User: The target is the chaperone protein EcpD: MTRSLYRFTFMPQITRTARRWAALSLCLMSFASTHASASVTLLGNRVIYPAEAREKTLQFTNDDGTPALIQIWLDINNPKSTPENADAPFIASPQIFRMNPHSGQMVRLSFVGQPLPRDRESLFYLNFLQVPAVRQTDSDKNKLLLVVTNRLKVFYRPAGLAGDANHVIDRLSLRQAGNALHVDNPTGYYANVSQAAILSGAKRTVIPQADLIPPFSQASWPVNGEVRQVALRVINDYGVEITRTLSVAR

The starting nanobody, numbered sequentially rather than by an antibody scheme, is: QVQLVESGGGLVQAGGSLRLSCAASGRTYLVAVFGWFRRAPGKEREFVATIIWIDGAAFYTDSVKGRFTISRDHAKNTVSLQMNSLRPEDTAVYYCAARSLIFFSTRQEEYSYWGQGTRVTVSA

All structures and binding outcomes here are computed predictions, not measurements.

What happens with A32V and V33A in the binder's CDR1?

Expert: A32 grazes the target's Q71 and I96, while V33 has no steady contact. The candidate is expected to be a weaker binder, so the starting design remains the parent. V32 packs against target I96 and binder I102 picks up target I70, but binder S100 loses target P83. The extra bulk at 32 may nudge CDR3, though either substitution could be responsible.

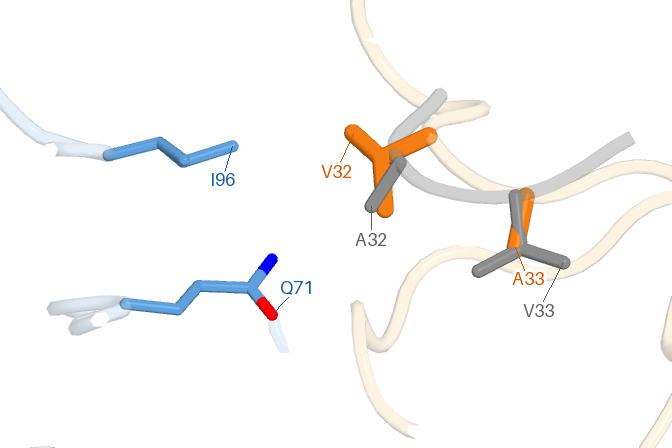
A32V and V33A are shown with target Q71 and I96, with old side chains gray, new ones orange and target residues blue. Here and below, any dashes link polar atoms that lie close in one sampled model; the text goes by what most predictions agree on, which may be fewer bonds.

User: What about F103V in CDR3?

Expert: F103 lies against the target's hydrophobic L129, V131 and V147. Valine is predicted to stabilize the complex, and this candidate becomes the parent. V103 only brushes those residues and target L145, and binder S100 loses target P83. The contacts do not explain the gain, although a compact side chain may fit more easily than a ring.

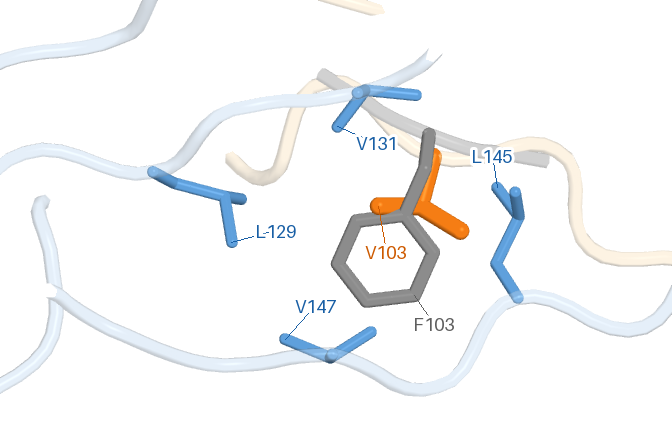
F103V is shown with target L129, V131, L145 and V147.

User: And A57R with L101F?

Expert: A57 in CDR2 just reaches target Q136, and L101 in CDR3 rests on target P83 and L129. The pair is predicted to destabilize the complex and is dropped. R57 hydrogen-bonds to the target backbone at P132 and V134 and packs against A133, while F101 adds target W73 and T82. Burying a charge or accommodating a ring may cost more than these contacts return.

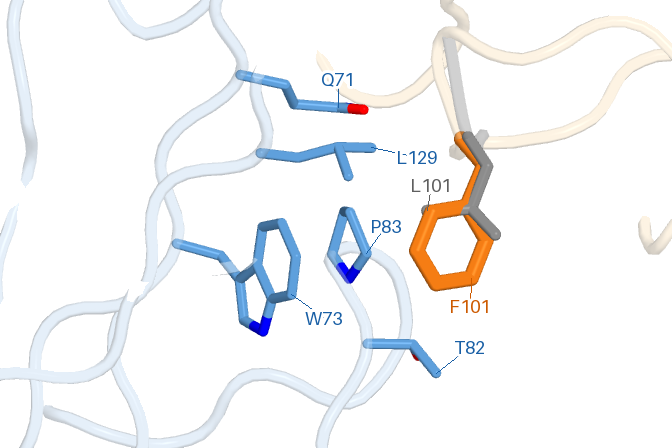
L101F is shown with target Q71, W73, T82, P83 and L129.

User: How does Y29L fare?

Expert: Y29 in CDR1 makes only glancing contact with target Q95. Predicted binding is about the same, and the parent keeps tyrosine. L29 has no lasting contact, which suggests this position contributes little.

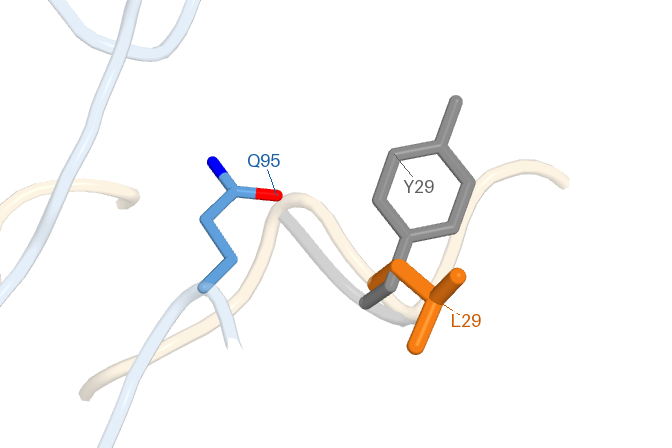
Y29L is shown with target Q95.

User: What do I102F and Y113S do?

Expert: In CDR3, I102 packs against target L69 and Q71 and makes a backbone hydrogen bond to Q71, while Y113 lightly touches target E84. This candidate is expected to be a far weaker binder, so the parent stands. It has no reliable placement from which to read new contacts. A ring at 102 may be too large to sit against the target's strands, and losing the tyrosine may also matter.

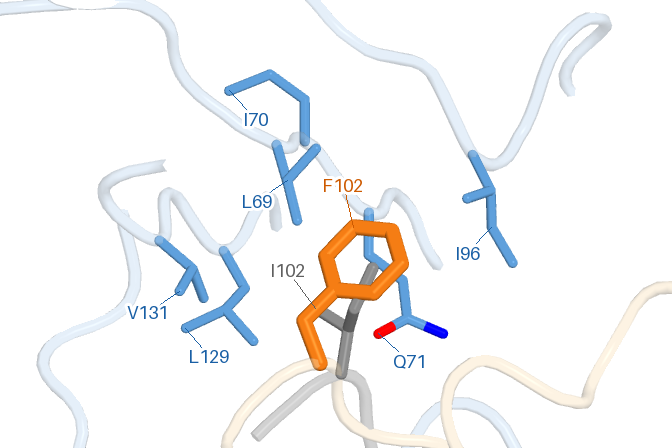
I102F is shown with target L69, I70, Q71, I96, L129 and V131.

User: What about A32K with A57Y?

Expert: A32 skims target Q71 and I96, and A57 skims target Q136. The substitutions are predicted to destabilize the complex greatly, and neither is kept. K32 meets target I96 and Y57 meets target R135, but the binder shifts. CDR3 gains some packing, while in CDR2, I52 loses target L69 and I54 loses target I96 and F97. The larger side chains plausibly lever CDR2 off this hydrophobic patch.

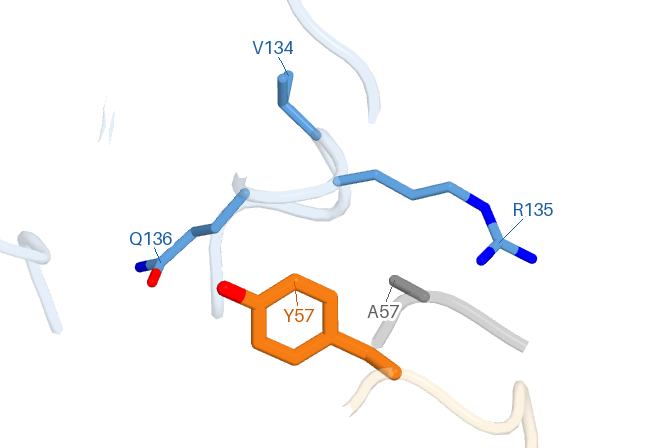
A57Y is shown with target V134, R135 and Q136.

User: And A32L with A57K?

Expert: The same alanines are replaced, with their faint contacts to target Q71, I96 and Q136. A much weaker binder is expected, leaving the parent unchanged. The prediction settles on no dependable binding arrangement. Limited room at one or both positions is a reasonable inference.

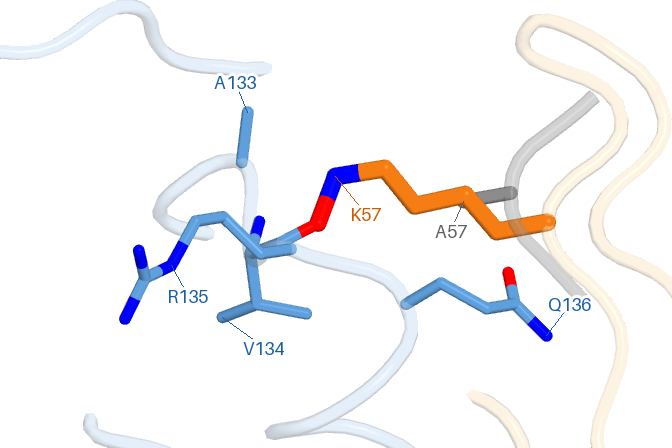
A57K is shown with target A133, V134, R135 and Q136.

User: What comes of I54V and F104W?

Expert: I54 in CDR2 sits on target I96 and F97, while F104 in CDR3 has no consistent target contact. Together the substitutions are predicted to stabilize the complex, and both pass into the parent. V54 still packs against target I96, and W104 makes no steady contact either. The contacts offer no clear reason: valine may fit more comfortably, or tryptophan may support the shape of CDR3.

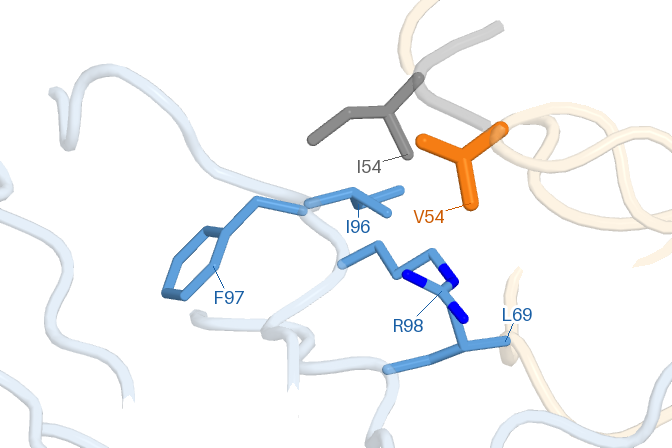
I54V is shown with target L69, I96, F97 and R98.

User: How about V54A with L101V?

Expert: In the current parent, V54 contacts target I96 and L101 contacts target P83. The candidate is expected to be a far weaker binder and is set aside. A54 only grazes target L69 and I96, and V101 scarcely reaches target Q71, P83 and L129. One or both side chains are probably too short to maintain hydrophobic packing.

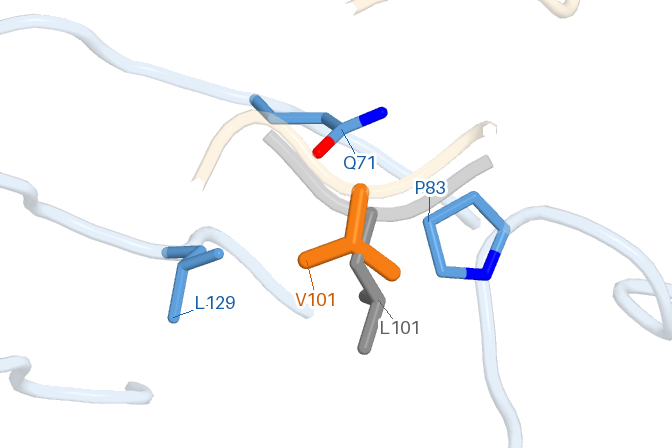
L101V is shown with target Q71, P83 and L129.

User: What does A57S do alone?

Expert: A57 now lightly touches target V134. Serine is predicted to destabilize the complex, so alanine stays. S57 holds no steady target contact. Because serine is small, size alone seems an incomplete account of this position, and a hydroxyl without a partner may be unfavorable here.

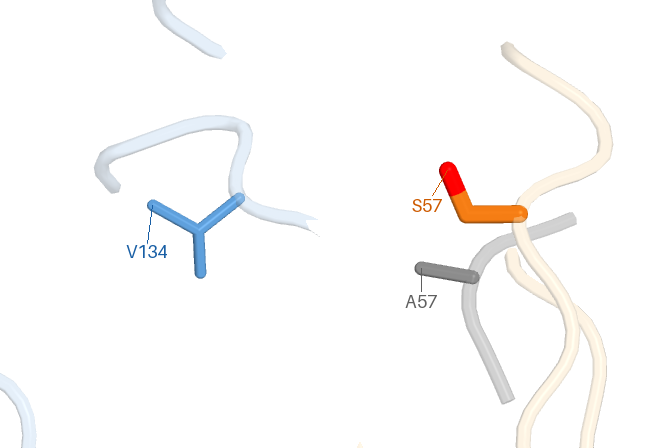
A57S is shown with target V134.

User: And V103L with Y113R?

Expert: V103 packs against target V147, and Y113 hydrogen-bonds to target E84. The result is expected to be a weaker binder, and the parent is retained. L103 reaches both V131 and V147 on the target and R113 forms a salt bridge with E84, but binder I102 loses target V131. Leucine may crowd its neighbor, or the salt bridge may not repay the cost of pulling charges out of water.

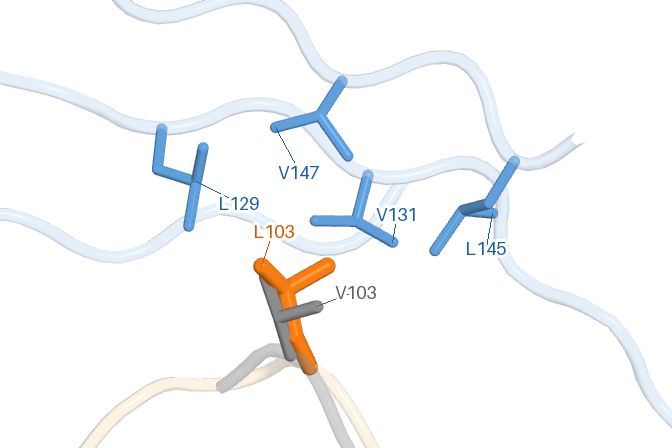
V103L is shown with target L129, V131, L145 and V147.

User: What happens with D55I and L101Y?

Expert: D55 in CDR2 lies against target L69, and L101 against target P83. A large destabilization of the complex is predicted, so neither carries forward. I55 adds target R98, and Y101 adds target T82 and L129. The binder shifts, however, and its V103 trades target V147 for V131. The new side chains may gain their contacts at the expense of the overall fit.

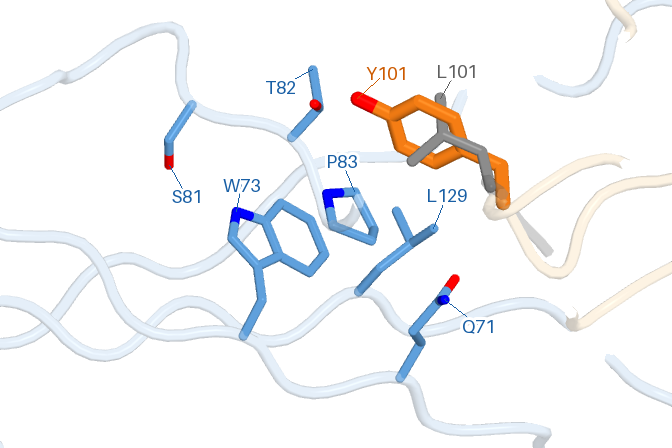
L101Y is shown with target Q71, W73, S81, T82, P83 and L129.

User: What about F34V and I102V?

Expert: F34 in CDR1 has no stable target contact. I102 packs against target L69, Q71, I96 and V131, with its backbone hydrogen bond to Q71. This candidate is expected to be a stronger binder and becomes the parent. V102 preserves all those contacts, binder L30 gains target P83 and E84, and binder V103 gains target V131. Smaller side chains may let the loops settle closer, though neither substitution can be credited alone.

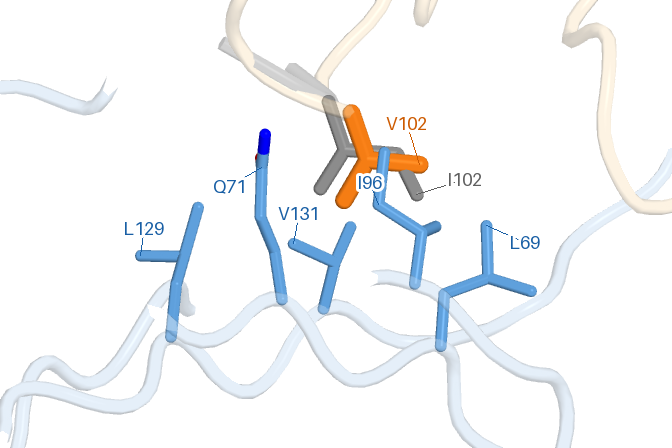
I102V is shown with target L69, Q71, I96, L129 and V131.

User: And L101Q with V102Y?

Expert: L101 rests on target P83, while V102 contacts target L69, Q71, I96 and V131 and carries the backbone hydrogen bond. The pair is predicted to destabilize the complex severely, so the parent holds. The binder cannot be placed with confidence. As with phenylalanine, a ring at 102 may not fit, and polar glutamine may be a poor partner for the target's proline.

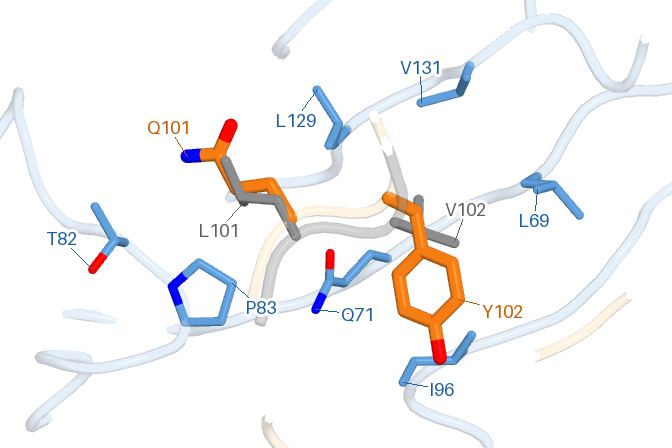
V102Y and L101Q are shown with target L69, Q71, T82, P83, I96, L129 and V131.

User: Which design is best overall?

Expert: The design carrying F34V, I54V, I102V, F103V and F104W is expected to be a far stronger binder than the start, and its interface is predicted with confidence. Its sequence is: QVQLVESGGGLVQAGGSLRLSCAASGRTYLVAVVGWFRRAPGKEREFVATIIWVDGAAFYTDSVKGRFTISRDHAKNTVSLQMNSLRPEDTAVYYCAARSLVVWSTRQEEYSYWGQGTRVTVSA

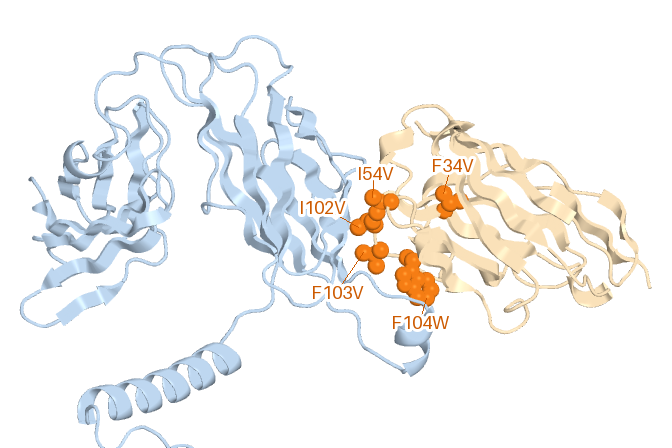
The whole complex is shown with the target pale blue, the binder pale orange and side chains that differ from the start as orange spheres.

User: What does this target want from a binder?

Expert: The predictions favor compact hydrophobic side chains against the target's strands. Binder V102 covers target L69, Q71, I96 and V131, and V103 covers target V131 and the loop residue V147. In CDR2, V54 sits on target L69, I96 and F97, with binder I52 and D55 also against L69. Of these valines, only V103 has a benefit shown in isolation.

Around this core, binder S100 and V102 make backbone hydrogen bonds to target Q71, and the hydroxyl-bearing S112 and Y113 hydrogen-bond to target E84. Binder L30 and L101 supply nonpolar packing against target P83. The aromatic binder residue F59 lies along target V134 to Q136, while the framework adds a backbone hydrogen bond from Y60 to target Q136 and a salt bridge from K65 to target D140.

The predictions also favor keeping alanine at binder positions 32 and 57, leucine at 101 and tyrosine at 113. They disfavor aromatic rings at 101 to 103 and trimming 54 down to alanine, although most of this evidence comes from paired substitutions. Bulk added just to reach more of the target is best avoided, since extra contacts repeatedly accompany weaker predicted binding.